# Side-chain swaps in a minibinder against a plant UFD1 domain

## The starting interface

The starting design was a 66-residue minibinder whose two helices lay against the UFD1 N-terminal subdomain 1 domain-containing protein of Mesangiospermae.

Target sequence: MDFELRSAREKLEREQRERMQRAKAKADRERRAKAEAARRRDALEASNRERRLDAARAQEEADQKMEEVMQLGKGISFSHMFEALRYDGPGDKIKLPPSSFKDLSDQGALDKGPMYFRLSKVRDRVPGTSPDQDAEEATCCGVLEFTAREGSAQLPSHVWNNLFQSDIPDVPLIEVSIS

Starting design: SDDDEEEIRALARLGFRLWIAMQRLKRRKRDGSADPDEARRLIREHRRVFRATMRRIDEVAERRNA

A model of the two together, with the target as the first chain:
């Protein structure tokens, strides 16, 4: 009688301890999984924040470089060689290729007002000759359109005559630079 | 291709004409011959189309090179 009652009590106490151990183990597993998920989320957020900060620094550096270029004067660089082609038209404005429009636009030249260009002939030089005479044959012009064939510039009769004065080379080359 | 080159030329023509129109609007705003609020609105609208035109030139140039 006393043995059977004691044995039943011990069995019930063992079963309660086992349930508590399983519940504690389950709670510990859930706590660890939650902590691991939180660490993974925190690491991802930190990585995203660092990428955002790096992008912001890169943008700030680009803005500072742009401001420095503006403070160094006009900051526009354009000097290219073209085959000169004649077109019938009045005035003193030339046509340049679309690549020139894109180049000038990317540099912000269009934001600085009207554009003026200096044209000079490109000559075959005798070694040792002075370049000063080329400067005396330069002329200035505006731009009419950016529709010329790539590698060429189209000059109205007035501008053409100022540069070539009736002499027409086989391949007339000019240097065009922003003034 | 010749079709790509012609499209780029047409876009450059449009872009430069938009820029000329913006300069004319800025001058008229500055000298008082245009309503300044209307001029600002038109300049913004021209600038939006100008930027879209520049992006289109880039897209066509990339297609040409592919």
């Amino acid at each position: 009688m006393d043995f059977e009652l004691r044995s039943a009590r011990e069995k019930l106490e063992r079963e309660q301890r086992e349930r508590m151990q399983r519940a504690k183990a389950k709670a510990d597993r859930e706590r660890r999984a939650k902590a691991e998920a939180a660490r993974r989320r925190d690491a991802l957020e930190a990585s995203n924040r660092e990428r955002r900060l790096d992008a912001a620094r890169a943008q700030e550096e680009a803005d500072q470089k742009m401001e420095e270029v503006m403070q160094l004067g006009k900051g526009i660089s354009f000097s290219h060689m073209f085959e000169a082609l004649r077109y019938d038209g009045p005035g003193d404005k030339i046509k340049l290729p679309p690549s020139s429009f894109k180049d000038l636009s990317d540099q912000g030249a269009l934001d600085k007002g009207p554009m003026y260009f200096r044209l000079s002939k490109v000559r075959d030089r005798v070694p040792g000759t002075s370049p000063d005479q080329d400067a005396e044959e330069a002329t200035c012009c505006g731009v009419l359109e950016f529709t010329a064939r790539e590698g060429s510039a189209q000059l109205p009769s007035h501008v053409w005559n100022n540069l070539f004065q009736s002499d027409i080379p086989d391949v007339p080359l000019i240097e065009v630079s922003i003034s | 291709s010749d079709d790509d080159e012609e499209e780029i030329r047409a876009l450059a023509r449009l872009g430069f004409r938009l820029w000329i129109a913006m300069q004319r609007l800025k001058r008229r705003k500055r000298d008082g011959s245009a309503d300044p609020d209307e001029a600002r609105r038109l300049i913004r609208e021209h600038r939006r189309v100008f930027r879209a035109t520049m992006r289109r030139i880039d897209e066509v140039a990339e297609r040409r090179n592919a």

On helix 1, Ile8, Arg9 and Ala12 gathered around target Pro98, and Arg9 and Arg13 met target Thr147. Binder Phe16 and Trp19 covered a largely nonpolar patch. On helix 2, Phe50 and Met54 rested on target Phe101, while Asp58 paired with target Lys102.

All structures and binding effects were computed with a model, and none was measured. Each variant was made from the running best and compared with it.

## Helix 1 and the target's Pro98 and loops

The first variant was Arg13→Lys + Phe16→Tyr + Ala52→Arg. Arg13 had touched target Thr147, Phe16 had lain against target Phe101, Val143, Leu144 and Phe146, and Ala52 had no steady partner. The variant was superior by the score and became the running best. Tyr16 kept the ring's packing and added a hydrogen bond to the Val143 backbone, a plausible but unisolated source of the gain. Lys13 still met Thr147, Arg52 made no lasting contact, and binder Arg51 gained a salt bridge to target Asp63.

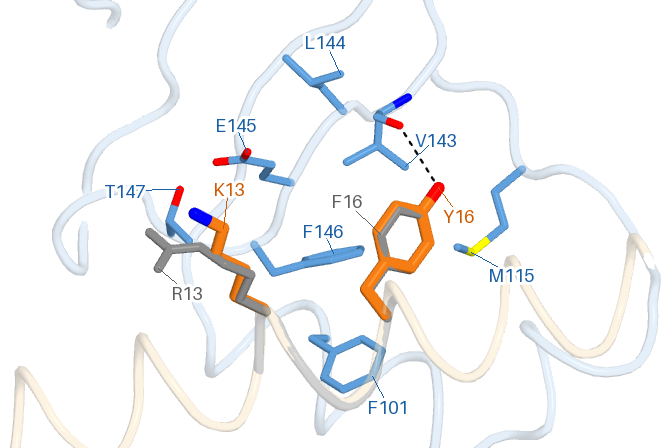
Phe16→Tyr and Arg13→Lys near target Phe101, Val143 and Thr147, with old side chains gray, new ones orange and target residues blue. These views use one predicted model apiece and draw its polar contacts as dashes; the text goes by what most predictions agree on, which may be fewer bonds.

Arg9→Glu + Ala12→Lys + Tyr16→Lys altered residues that had covered target Pro98, Phe101 and the Val143–Thr147 loop. The calculation strongly disfavored it, and no reliable binding mode emerged. Putting charged lysines against nonpolar surface, one in place of an aromatic ring, was probably costly.

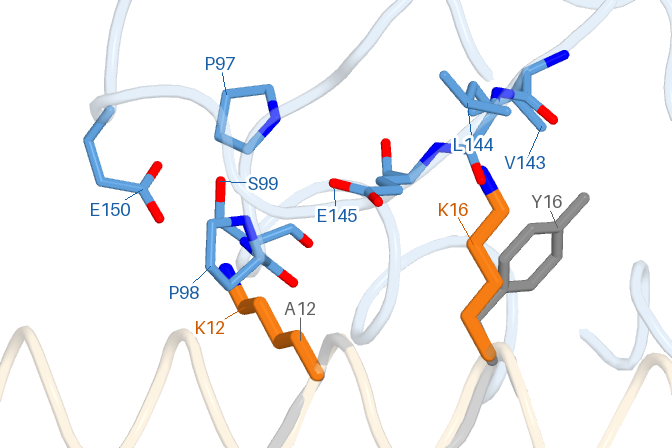
Tyr16→Lys and Ala12→Lys near target Pro98, Val143 and Leu144.

In Asp2→Glu + Trp19→Phe, Asp2 had no stable contact, whereas Trp19 had touched target Leu110 and Gly113 and hydrogen-bonded to the Leu110 backbone. Predicted affinity was essentially unchanged, and neither swap was kept. Glu2 stayed free and Phe19 retained only the Leu110 packing, suggesting that the indole's hydrogen bond was dispensable.

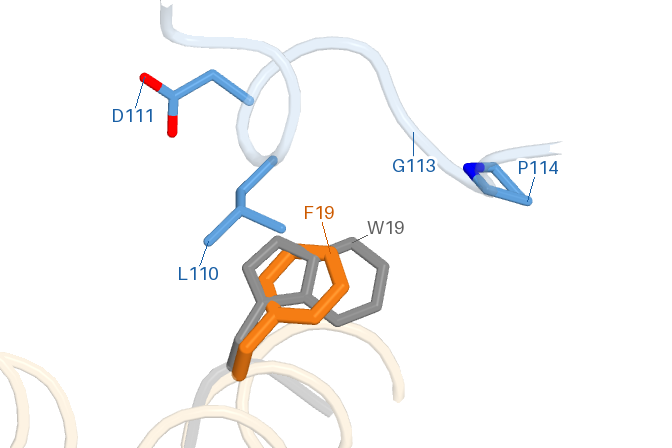
Trp19→Phe beside target Leu110 and Gly113.

## Both helices around target Phe101

Arg51→Met + Met54→Thr + Asp58→Glu replaced salt-bridge partners of target Asp63 and Lys102, along with the methionine lying on target Phe101 and Lys102. It was predicted to destabilize the complex greatly. The binder could not be placed confidently, perhaps because the short threonine covered Phe101 poorly while both ion pairs were disturbed.

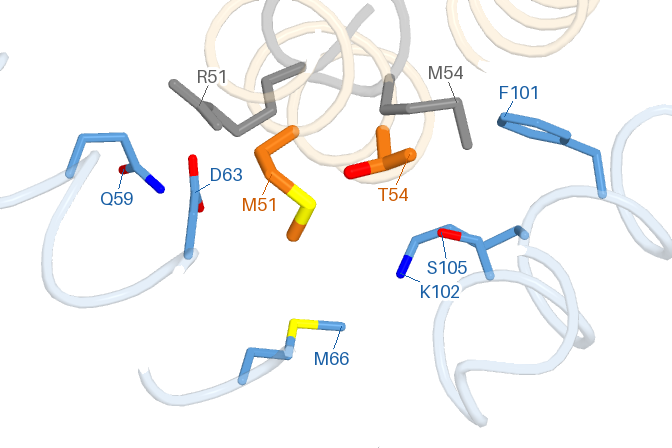
Met54→Thr and Arg51→Met near target Asp63, Phe101 and Lys102.

Ala12→Pro + Arg47→Lys changed the alanine against target Pro98 and Phe101 and an arginine paired with target Glu67. The variant was far inferior by the score, with no dependable pose. Proline lacks the backbone NH that a helix needs, making it a likelier cause than the charge-preserving lysine.

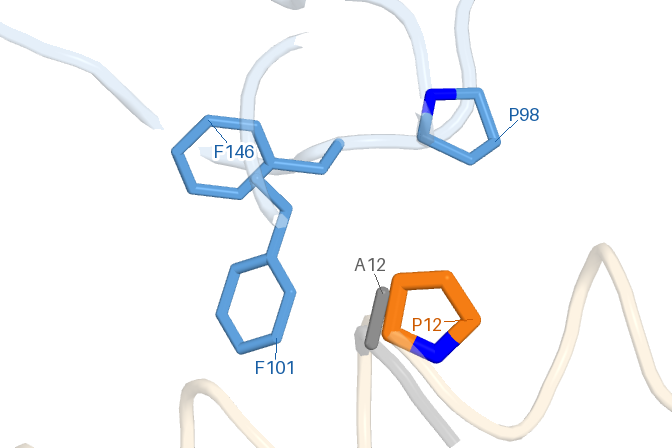
Ala12→Pro near target Pro98, Phe101 and Phe146.

In Ile8→Lys + Arg9→Tyr + Phe50→Tyr, the first two residues had flanked target Pro98, and Phe50 had touched target Phe101 and Leu110. This was expected to reduce affinity sharply, and the docking became uncertain. A new charge and a new hydroxyl at nonpolar contacts may both have contributed.

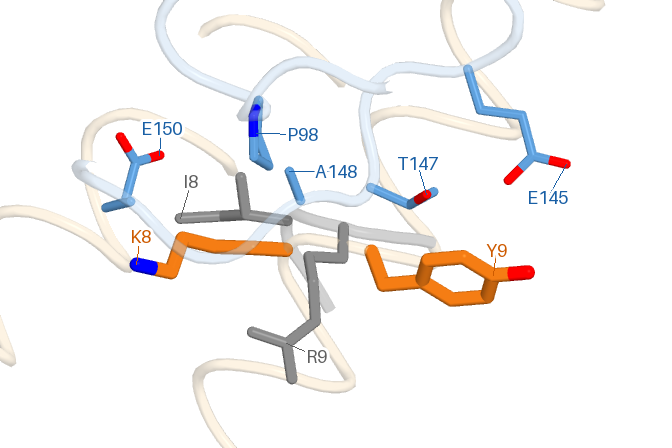
Arg9→Tyr and Ile8→Lys near target Pro98 and Thr147.

Glu5→Asp + Lys13→Arg + Trp19→Gln involved a glancing contact with target Glu150, the contact with target Thr147 and the ring on target Leu110. The calculation disfavored it. Asp5 had no steady partner, Arg13 formed a salt bridge with target Glu145, and Gln19 still touched Leu110 while hydrogen-bonding to target Asp111. Leu110 also gained binder Tyr16 as a neighbor but lost Phe50. The polar gains apparently did not make up for the missing ring.

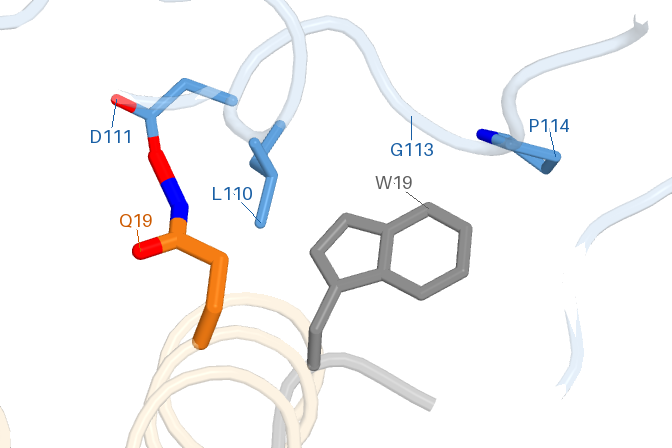
Trp19→Gln beside target Leu110 and Asp111.

Glu5→Gln + Met54→Ile changed the residue grazing target Glu150 and the one on target Phe101 and Lys102. It was inferior by the score. Both new residues kept those contacts; binder Arg9 gained a hydrogen bond to the target's Thr147 backbone, and Arg51 lost its salt bridge. The contacts offered no clear explanation, though branched isoleucine may have fitted less well than flexible methionine.

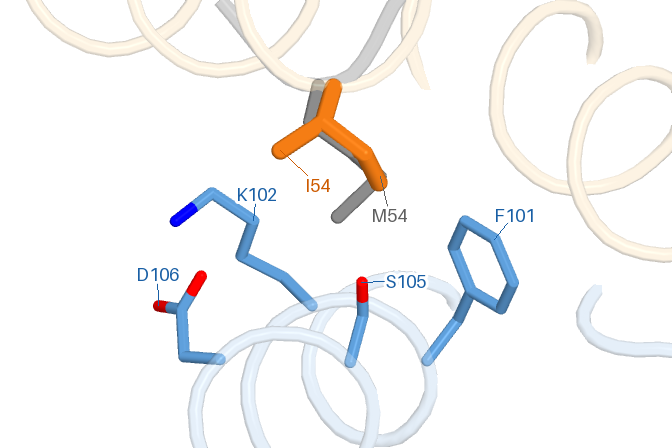
Met54→Ile beside target Phe101 and Lys102.

Ala12→Ile + Lys13→Phe + Tyr16→Phe altered contacts with target Pro98, Phe101 and Thr147 and removed the hydroxyl bonded to target Val143. A large loss of affinity was predicted, with no well-defined pose. Since the starting design had docked with Phe16, crowding by Ile12 or a poor fit of Phe13 seemed more likely.

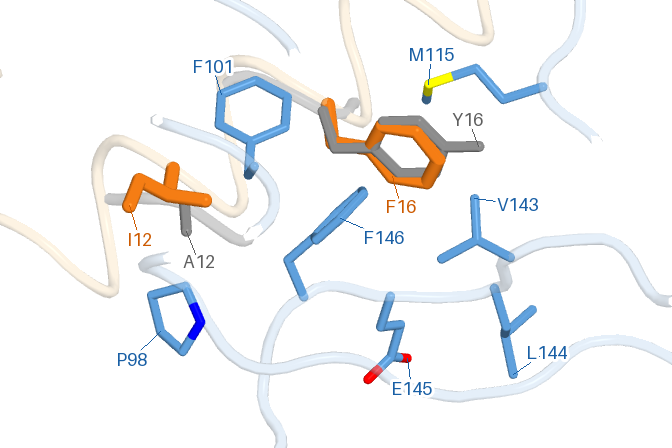
Tyr16→Phe and Ala12→Ile near target Pro98, Phe101 and Val143.

Trp19→Phe + Arg51→Val + Met54→Glu replaced the partners of target Leu110, Asp63 and Phe101, respectively. It was heavily disfavored by the calculation, and its placement was unresolved. Phe19 had been tolerated earlier, which pointed to helix 2, where a carboxylate would face Phe101 and valine would weaken the helix.

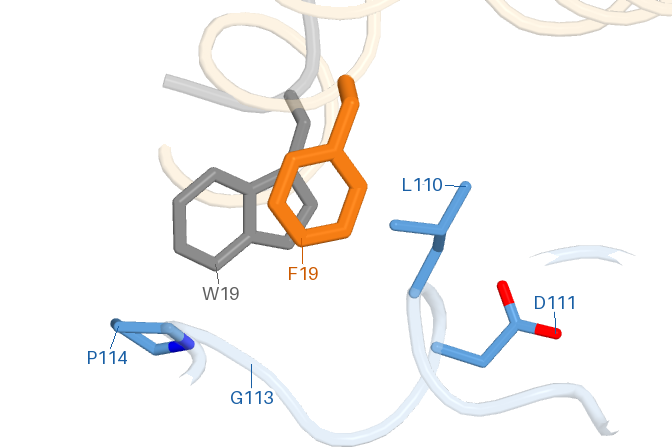
Trp19→Phe near target Leu110, Asp111 and Gly113.

Lys13→Arg + Met54→Trp enlarged the residues on target Thr147 and on target Phe101 and Lys102. The complex was predicted to be much less stable, and no trustworthy pose remained. Arg13 had docked before, so the bulky indole at 54 was the likelier problem.

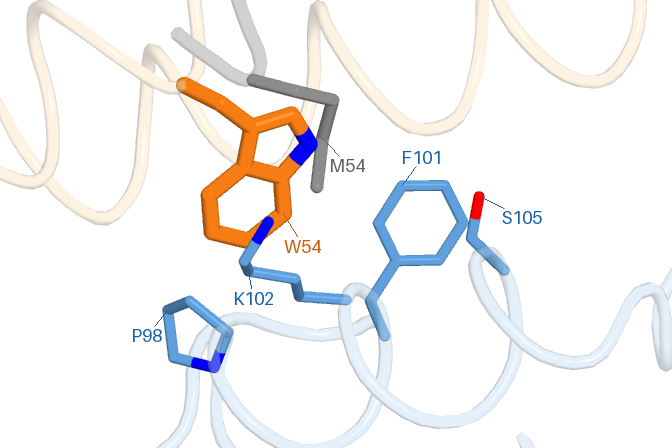
Met54→Trp near target Pro98, Phe101 and Lys102.

Arg9→Lys + Ala12→Leu + Trp19→Met changed two residues on target Pro98 and the ring on target Leu110. It proved far inferior by the score and lacked a confident pose. Every replacement of Ala12 had now accompanied this result, consistent with a tight space, although none was tested alone.

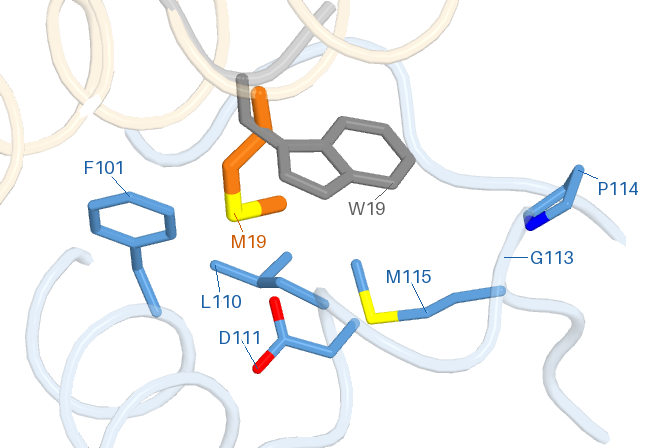
Trp19→Met near target Phe101, Leu110 and Met115.

## The margins and the target's Leu110 region

In Lys13→Arg + Leu14→Arg + Leu42→Arg, only Lys13 had a steady partner, target Thr147. The calculation was indifferent, and the running best stood. Arg13 kept that contact and the other arginines found none, as expected for positions outside the interface.

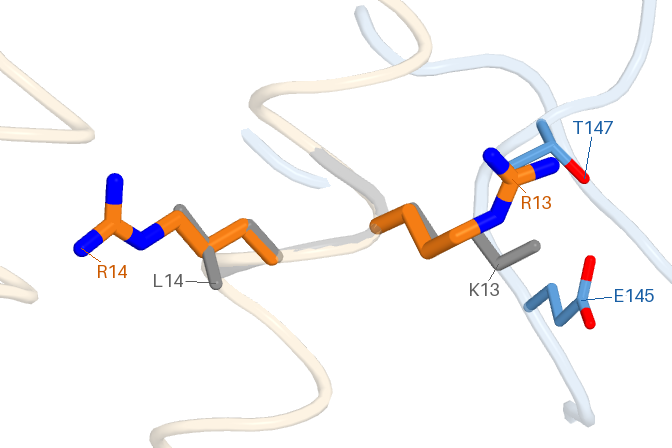
Lys13→Arg and Leu14→Arg, with target Glu145 and Thr147.

In Trp19→Phe + Gln23→Leu + Ile57→Tyr, Trp19 had rested on target Leu110, Gln23 had only brushed it, and Ile57 had no lasting contact. The variant was expected to enhance affinity and became the running best. Phe19 stayed on Leu110, and Leu23 covered target Gly113 and Pro114. Tyr57 lay against target Pro98 and Lys102 and hydrogen-bonded to the Pro98 backbone. Because Phe19 had earlier appeared neutral, the wider coverage from Leu23 and Tyr57 probably drove the gain, despite the loss of binder Arg51's salt bridge.

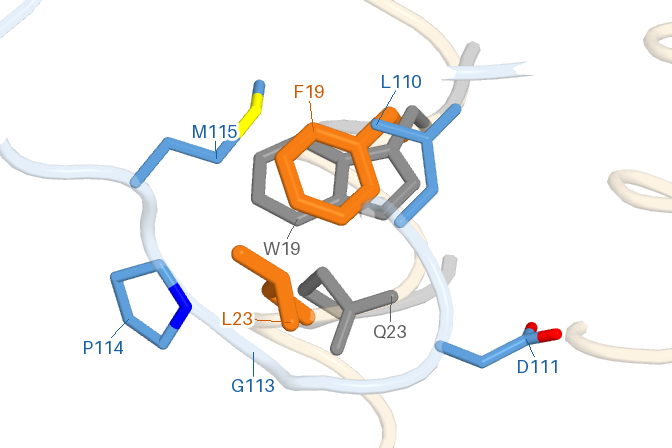
Trp19→Phe and Gln23→Leu near target Leu110, Gly113 and Pro114.

Ile8→Val + Phe50→His changed the residues on target Pro98 and on target Phe101 and Leu110. It was predicted to destabilize the complex. Both kept their partners, and His50 added a hydrogen bond to target Ser105. Binder Phe19 reached target Met115 and Arg47 paired with target Asp111, but Tyr57 lost its hydrogen bond. That loss, together with smaller and less hydrophobic side chains, may have outweighed the additions.

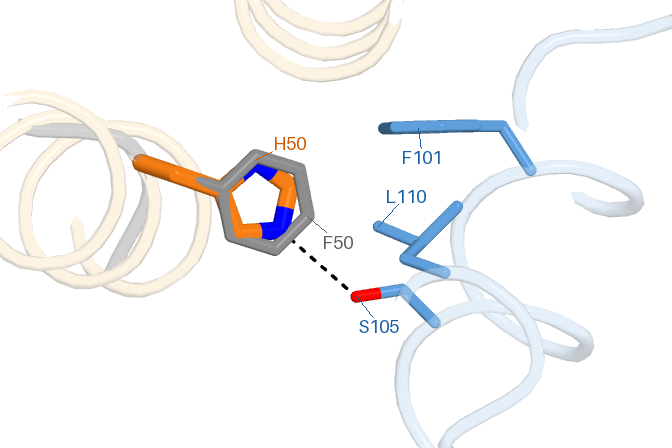
Phe50→His near target Phe101, Ser105 and Leu110.

Met22→Ile + Lys26→Arg changed two residues without steady target contacts. The calculation favored it, and both swaps were kept. Ile22 settled on target Leu110, while Arg26 hydrogen-bonded to the Leu110 backbone and formed a salt bridge with target Asp111. Binder Phe19 extended to target Ala109 and Met115, and Arg47 to Leu110. Enclosing this leucine while pairing the neighboring acid likely explained the improvement.

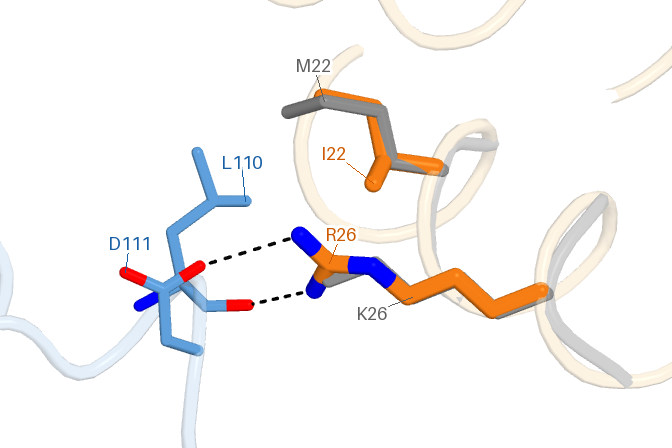
Lys26→Arg and Met22→Ile beside target Leu110 and Asp111.

## The complete interface

This last variant was the overall best, far superior to the start by the score, and its interface was confidently modelled. It carried Lys13, Tyr16, Phe19, Ile22, Leu23, Arg26, Arg52 and Tyr57.

Final design: SDDDEEEIRALAKLGYRLFIAILRLRRRKRDGSADPDEARRLIREHRRVFRRTMRRYDEVAERRNA

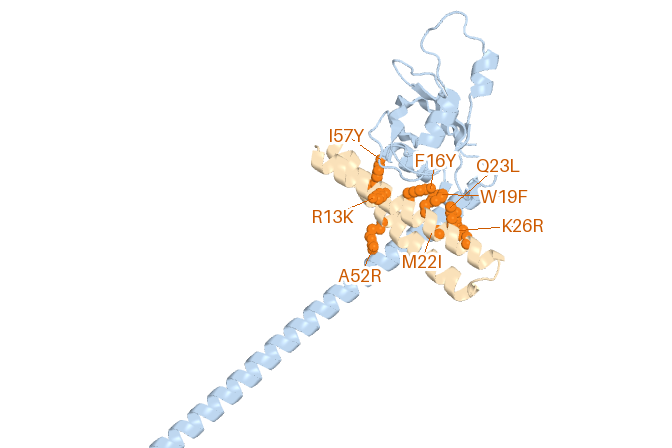
The final complex, with the target pale blue, the binder pale orange and side chains differing from the start as orange spheres.

The predictions favored a nonpolar core over target Pro98, Phe101 and Leu110. On the binder, this meant Ile8, a small Ala12, aromatic rings at 16, 19 and 50, and a flexible Met54, extended by aliphatic residues at 22 and 23. Tyrosines at 16 and 57 combined packing with hydrogen bonds to the target backbone. Around the rim, binder Arg9 lay on target Pro98 and Thr147, Lys13 paired with target Glu145, Arg26 and Arg47 with target Asp111, and Asp58 with target Lys102.

The calculations disfavored variants with larger residues or proline at 12, branched, bulky or acidic residues at 54, or charged and more polar replacements for the core rings. Because swaps came in groups, these preferences remained inferences. Overall, the predictions favored polar contacts that were added while the nonpolar packing stayed intact.